# Side-chain substitutions in a nanobody against a glutathione S-transferase family protein

The target was a glutathione S-transferase family protein from Enterobacteriaceae, possibly a single domain of it.

Target sequence: MITLWGRNNSTNVKKVLWTLEELELPYQQIQAGGKFGVNHDADYLAMNPNGLVPLLKDDETNLLLWESNAIVRYLAAQYGQKPAMG

Starting nanobody: QVQLQESGGGLEQPGGSLRLSCATSGVIRDLQASGWYRQAPGKQRELVATFVKGRGINYADFVEGRFTISRDNAKNTVYLQMNGLRPEDTAVYYCHALEKLPIPGVMQQYWGQGTQVTVSS

Folding the sequences together gives this model.
């Protein structure tokens, strides 16, 4: 299960959302940051001490990723595959 | 490599006390967070208490001052002192650590196997 914390109007979160959709990955999104709060709650900071969005958790790899570019690279490397020739 | 091992769980009466320990084998180079979570039957795992780099100690609201997290750096051990135990504290308690890896933006989680705490009614 992939969980993404972030608000839809964040440029950094939009990059991650677009990547998840392009890779056709199932995910759950939790609104966080800005007016939604959450990103300074104790349980969020225990996963992401910098208190910023986005944050991605991947239960299959047991990894947490901070920072949109790192998340995009991770998703591409972990779940991106070359299409079958055709 | 890095392993977390909990101990100190058991059966207690309401109002009783337990002290949980979490020993870390191996070395975490860039520790970002460490502490305790719990999971009761049929519930999701929830934070109890954590040390968070740059932010100090955080407790869940339900702790209500009854639990105290502490650390012995010389022994690489994190403790949870649990006082005023209640039946709703019955759960498996897990030790957790978060390491920042040398790959930018990538964090490794470590979990112990859990220790059962049961508080009778």
């Amino acid at each position: 299960m992939i969980t993404l914390w972030g608000r839809n109007n964040s440029t950094n979160v939009k990059k991650v959302l677009w990547t998840l959709e392009e890779l056709e990955l199932p995910y759950q999104q939790i609104q966080a940051g800005g007016k939604f709060g959450v990103n300074h709650d104790a349980d969020y900071l225990a996963m992401n001490p910098n208190g910023l969005v986005p944050l991605l958790k991947d239960d299959e790899t047991n990894l947490l990723l901070w920072e949109s570019n790192a998340i995009v690279r991770y998703l591409a490397a972990q779940y991106g595959q070359k299409p079958a020739m055709g | 490599q890095v392993q977390l091992q909990e101990s100190g769980g058991g059966l207690e009466q309401p109002g009783g006390s337990l002290r949980l320990s979490c020993a870390t084998s191996g070395v975490i180079r860039d520790l970002q967070a460490s502490g305790w979570y719990r999971q009761a039957p049929g519930k999701q795992r929830e934070l109890v208490a954590t040390f968070v780099k740059g932010r100090g100690i955080n407790y869940a609201d339900f702790v209500e001052g009854r639990f105290t997290i502490s650390r012995d750096n010389a022994k690489n051990t994190v403790y949870l002192q649990m006082n005023g135990l209640r039946p709703e504290d019955t759960a498996v308690y897990y030790c957790h650590a978060l390491e920042k890896l040398p790959i930018p933006g990538v964090m490794q989680q470590y979990w112990g196997q859990g220790t059962q705490v049961t508080v009778s009614s």

Every structure and outcome described here came from a model's prediction, not from an experiment. Residues are numbered sequentially along each chain, rather than by an antibody convention.

The starting binder laid CDR3 along a target strand. Its Gly105, Met107 and Gln109 made backbone hydrogen bonds to target Trp66, Leu64 and Asn62, respectively, while its Val106 rested on target Leu63 and Leu65. In CDR2, binder Thr50, Val52, Arg55 and Asn58 covered a second patch on the target: the helix bearing Ala42, Leu45 and Ala46, and the loop residue Pro49.

Round 1. Valine 106 to tryptophan, in CDR3, was assessed, and the binder was predicted to outperform the starting design. Tryptophan kept valine's contacts with target Leu63 and Leu65 and also reached target Tyr74, so its large ring probably covered more of this hydrophobic surface. The variant became the running best.

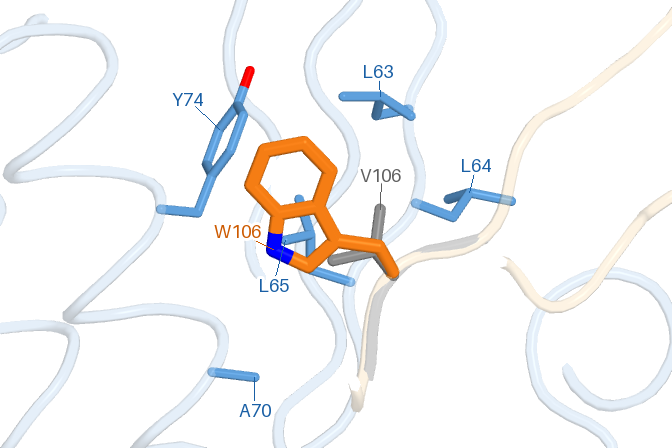
Valine 106 to tryptophan, with the old side chain gray, the new one orange and target residues, including Leu63, Leu65 and Tyr74, blue. These views use one predicted model apiece and draw its polar contacts as dashes; the description keeps to bonds found in a majority of the models.

Round 2. Taken together, threonine 50 to asparagine in CDR2 and tryptophan 106 to phenylalanine were expected to bind less tightly than the running best. Binder Asn50 only grazed target Ala46, where threonine had packed, and the smaller ring lost target Leu63. Either loss could have mattered, and neither substitution was kept.

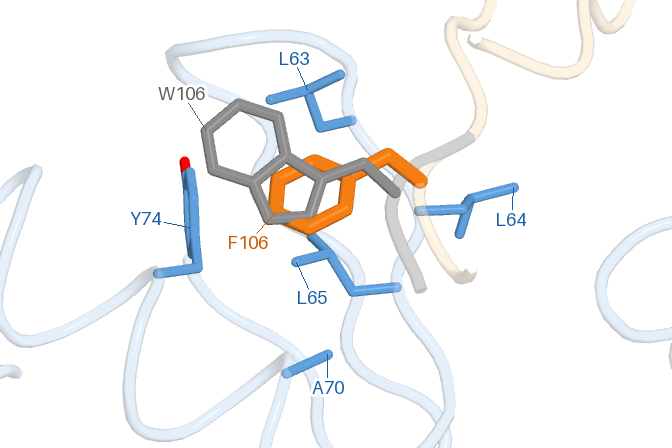
Tryptophan 106 to phenylalanine, beside target Leu63, Leu65 and Tyr74.

Round 3. For asparagine 58 to leucine in CDR2 with proline 104 to glutamate in CDR3, the computed verdict was an improved binder. Leucine retained target Ala42 and added target Leu45, a plausible match of nonpolar side chains. Glutamate lay near target Arg73, opposite in charge but scarcely in contact. Their effects could not be separated, and both were carried forward.

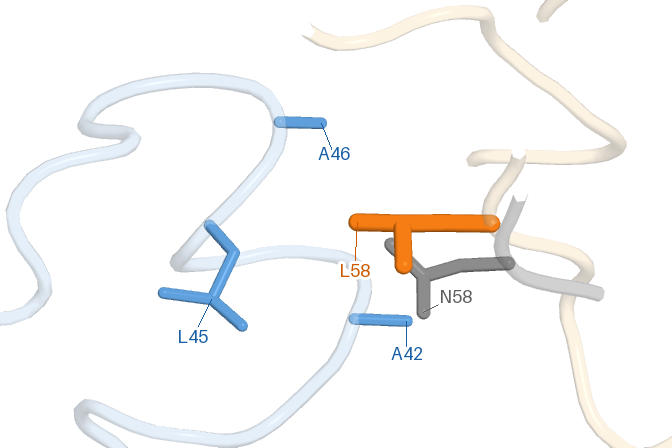
Asparagine 58 to leucine, beside target Ala42, Leu45 and Ala46.

Round 4. Arginine 55 to leucine, in CDR2, seemed neutral for predicted binding. Arginine had rested on target Leu45 and hydrogen-bonded to the backbone of target Pro49, whereas leucine packed against both. The added packing may have offset the lost bond. Arginine stayed.

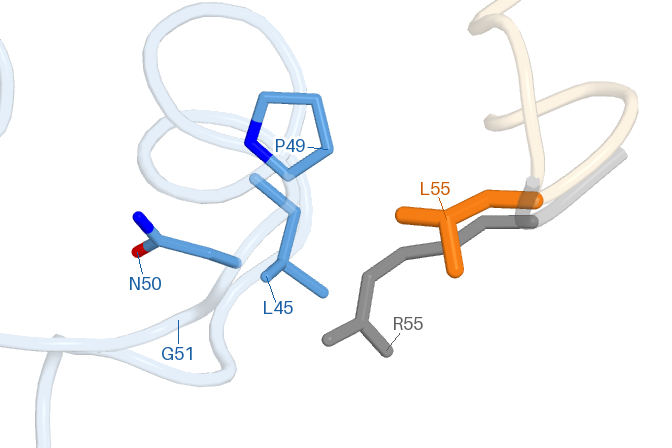
Arginine 55 to leucine, beside target Leu45 and Pro49.

Round 5. Arginine 55 to leucine was assessed with tyrosine 59 to asparagine in CDR2 and glycine 105 to arginine in CDR3, and the modelled binder fell far below the running best. Binder Arg105 lay against target Trp66 and Glu67 but lacked glycine's backbone bond to that tryptophan. A new salt bridge from binder Glu104 to target Arg73 did not rescue the variant. Since the leucine alone had been neutral and binder position 59 hardly met the target, losing glycine was the likeliest cause. Nothing was kept.

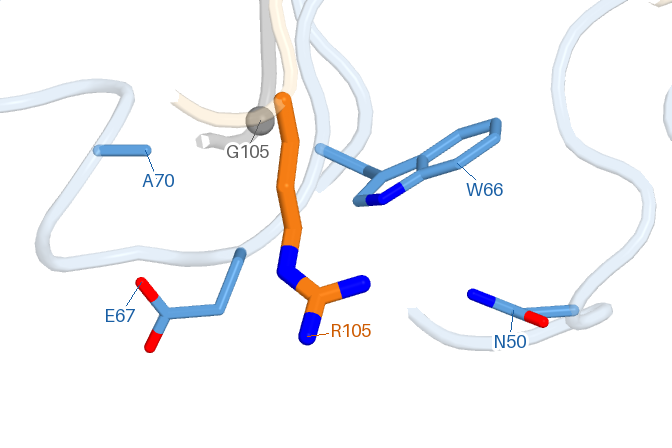
Glycine 105 to arginine, beside target Trp66 and Glu67.

Round 6. Taken alone, tyrosine 59 to glycine might well bind more tightly than the running best, according to the prediction. Both residues merely brushed target Ala42, so the contacts did not explain the gain. Glycine joined the running best.

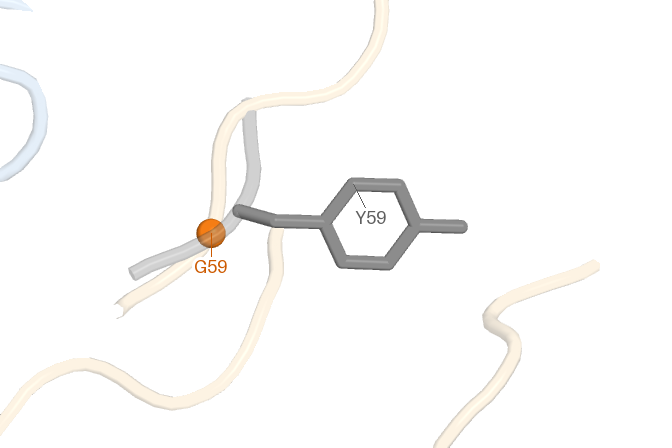
Tyrosine 59 to glycine, with no target residue close enough to draw.

Round 7. For glutamate 104 to aspartate, glycine 105 to leucine and glutamine 109 to histidine, all in CDR3, the computed verdict was a severely impaired binder. Binder Gly105 and Gln109 had paired with the backbones of target Trp66 and Asn62, but the variant could not be placed reliably on the target. The strand pairing may have been disrupted, though no single substitution could be blamed. All were dropped.

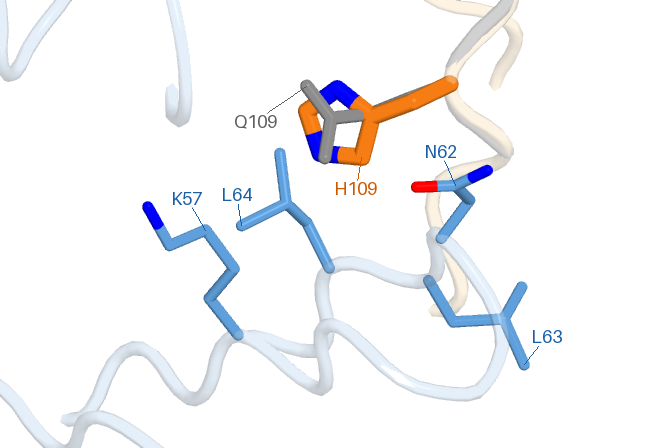
Glutamine 109 to histidine, with the variant laid onto the earlier design's pose beside target Asn62, Leu63 and Leu64.

Round 8. Valine 52 to isoleucine, in CDR2, seemed to hurt predicted binding badly. Both side chains sat against target Ala46 and Pro49, so the contacts offered no explanation, although the extra carbon may have crowded a tight space. Valine stayed.

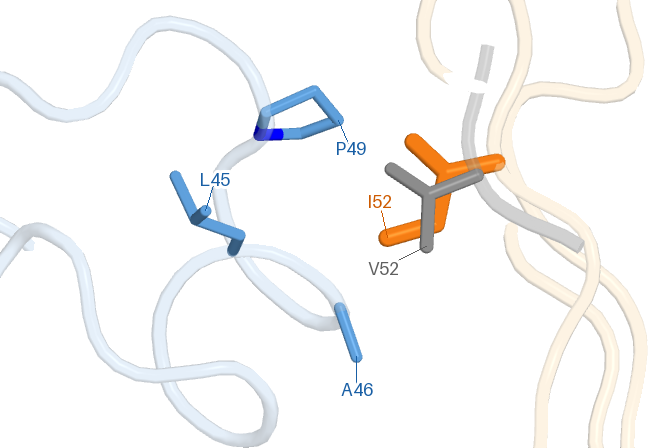
Valine 52 to isoleucine, beside target Leu45, Ala46 and Pro49.

Round 9. Leucine 58 to isoleucine was assessed with glycine 105 to arginine, and the binder was predicted to underperform the running best by a wide margin. Isoleucine preserved the contacts with target Ala42 and Leu45, while arginine lost the backbone bond to target Trp66 and found no stable partner. This again suggested, without isolating it, a need for glycine. Neither substitution was kept.

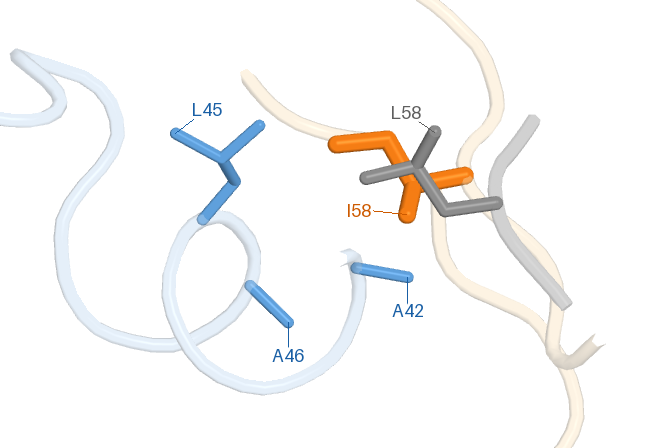
Leucine 58 to isoleucine, beside target Ala42, Leu45 and Ala46.

Round 10. The variant combining valine 52 to threonine, leucine 58 to glutamate and glutamate 104 to glutamine was expected to bind far less tightly. Binder Thr52 kept target Pro49 but lost target Ala46, and binder Gln104 remained peripheral. Binder Glu58 still met target Ala42 and Leu45, where a charge against nonpolar groups may have been costly. The running best stood.

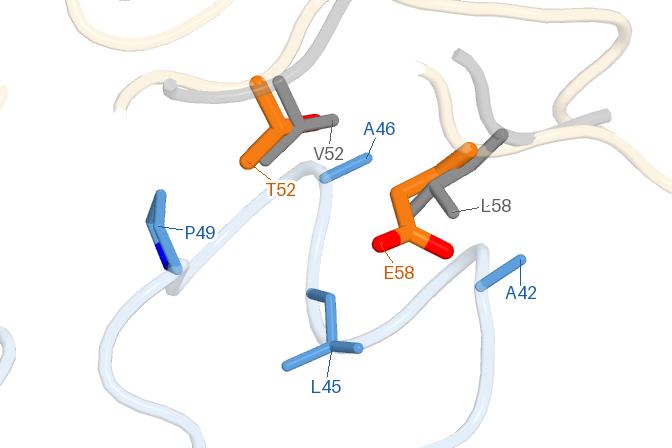
Valine 52 to threonine and leucine 58 to glutamate, beside target Ala42, Leu45, Ala46 and Pro49.

Round 11. For methionine 107 to phenylalanine, in CDR3, the computed verdict was an equivalent binder. Both hydrophobic residues made the backbone bond to target Leu64 and nestled against it and target Trp66. Changes elsewhere may have balanced out: binder Trp106, for example, gained a hydrogen bond to the backbone of target Ala70 but left target Leu63. The running best was unchanged.

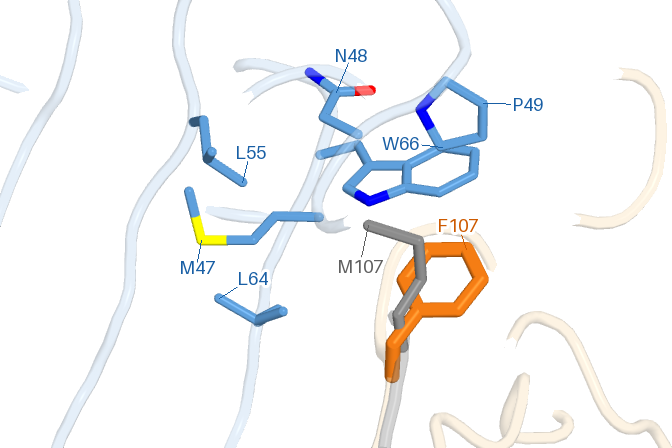
Methionine 107 to phenylalanine, beside target Pro49, Leu64 and Trp66.

Round 12. Leucine 31 to alanine in CDR1, valine 52 to serine and methionine 107 to phenylalanine together seemed to help predicted binding. Binder position 31 had no lasting target contact before or after, and phenylalanine sat as in the previous round. Serine only skimmed target Leu45 and Pro49, while binder Arg55 gained packing on target Pro49 and binder Leu58 on target Ala46. The smaller serine may have let its neighbours settle closer, but it was not tested alone. All three entered the running best.

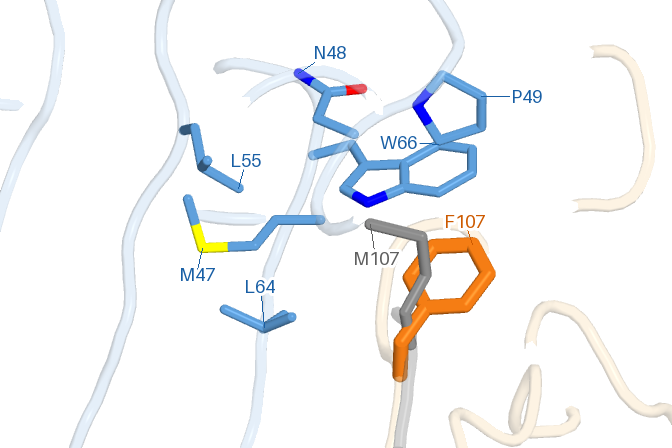
Methionine 107 to phenylalanine, among target Met47, Pro49, Leu64 and Trp66.

Round 13. Phenylalanine 107 to tryptophan was assessed, and the modelled binder greatly underperformed the running best. Tryptophan kept phenylalanine's contacts and added target Pro49. However, binder Gln32 left target Trp66, binder Leu98 left target Leu64, and binder Trp106 lost its bond to target Ala70. The bulkier ring may have gained contact at its neighbours' expense. Phenylalanine stayed.

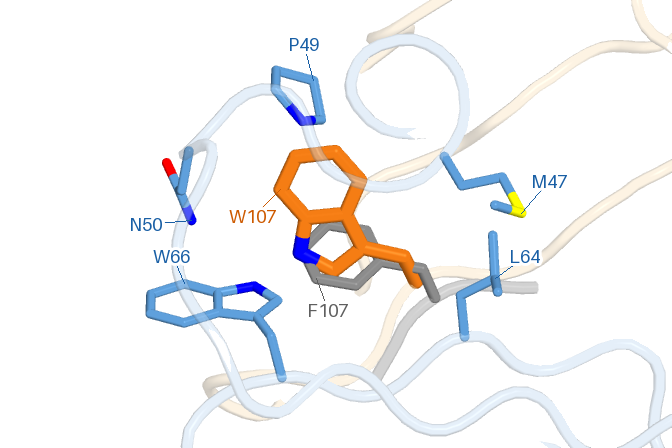
Phenylalanine 107 to tryptophan, beside target Pro49, Leu64 and Trp66.

Round 14. Taken alone, lysine 53 to arginine in CDR2 was expected to bind about as tightly as the running best. Both residues were positively charged and hardly reached target Pro49, consistent with a mild change at the rim. Lysine was retained.

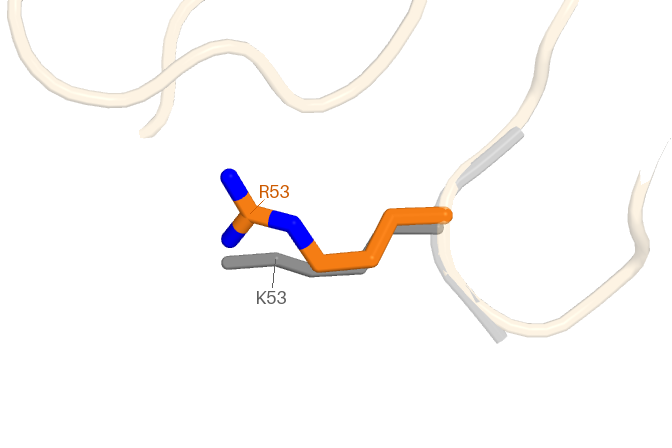
Lysine 53 to arginine, with no target residue close enough to draw.

Round 15. For phenylalanine 107 to glutamine, the computed verdict was a greatly impaired binder. Glutamine held no consistent target contact, giving up the backbone bond to target Leu64 and the packing on that residue and target Trp66. A polar amide probably could not anchor CDR3 on this hydrophobic patch. It was discarded.

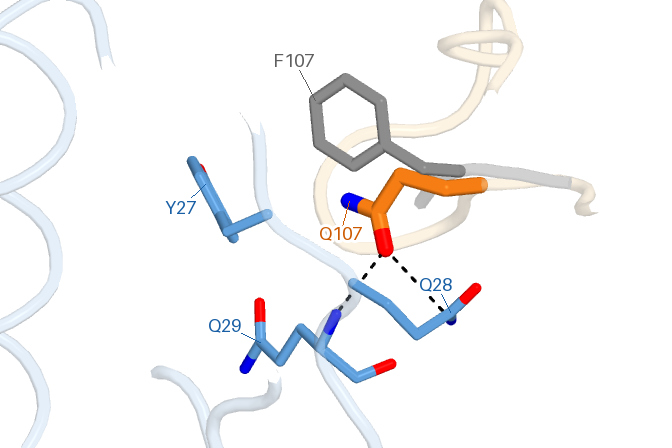
Phenylalanine 107 to glutamine, with the old binder laid onto the new pose beside target Tyr27, Gln28 and Gln29.

Round 16. Alanine 33 to serine in CDR1, arginine 55 to lysine and glycine 105 to asparagine together seemed to hurt predicted binding. Serine, like alanine, only grazed target Ala46. Asparagine kept the backbone bond to target Trp66 and added packing there, whereas lysine lost target Leu45 and the bond to target Pro49. Those losses may have contributed, but the cause was not isolated. None was kept.

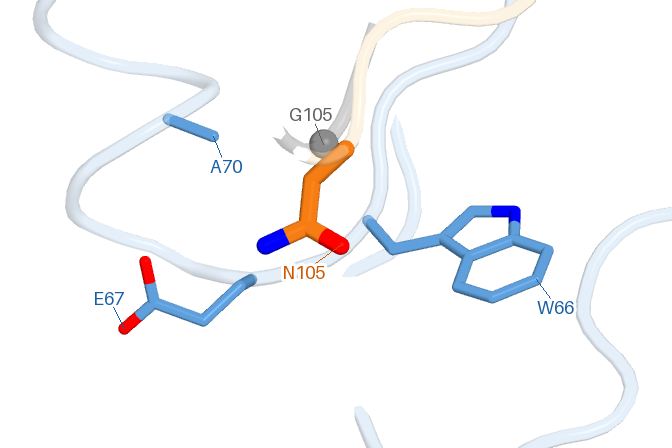
Glycine 105 to asparagine, beside target Trp66, Glu67 and Ala70.

The overall best was the design from round 12, predicted to be far better than the start and modelled with a confident interface. Its substituted residues were Ala31, Ser52, Leu58, Gly59, Glu104, Trp106 and Phe107.

Final nanobody: QVQLQESGGGLEQPGGSLRLSCATSGVIRDAQASGWYRQAPGKQRELVATFSKGRGILGADFVEGRFTISRDNAKNTVYLQMNGLRPEDTAVYYCHALEKLPIEGWFQQYWGQGTQVTVSS

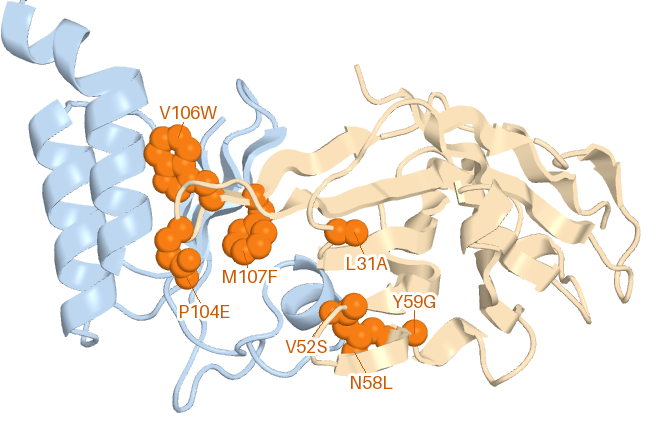
The whole final complex, with the target pale blue, the binder pale orange and side chains that differ from the start as orange spheres.

The predictions favored a binder whose CDR3 backbone paired with the target strand from Asn62 to Trp66, through binder positions 105, 107 and 109. They favored tryptophan at binder position 106, against target Leu65 and Tyr74. At binder position 107, methionine or phenylalanine suited target Leu64 and Trp66, while bulkier tryptophan and polar glutamine fared much worse. Glycine was the safest choice at binder position 105: every variant replacing it lost ground, although each carried other substitutions too.

On the target's helix and loop, the favored designs had leucine at binder position 58 against target Leu45, and threonine at binder position 50 against target Ala46. Arginine at binder position 55 engaged target Pro49, with leucine doing about as well. Small residues were favored at binder positions 52 (valine, or serine in combination) and 59 (glycine, for reasons the contacts did not reveal). The predictions argued against enlarging binder position 52 and, less directly, against a charge at binder position 58 or any disturbance of the CDR3 backbone pairing.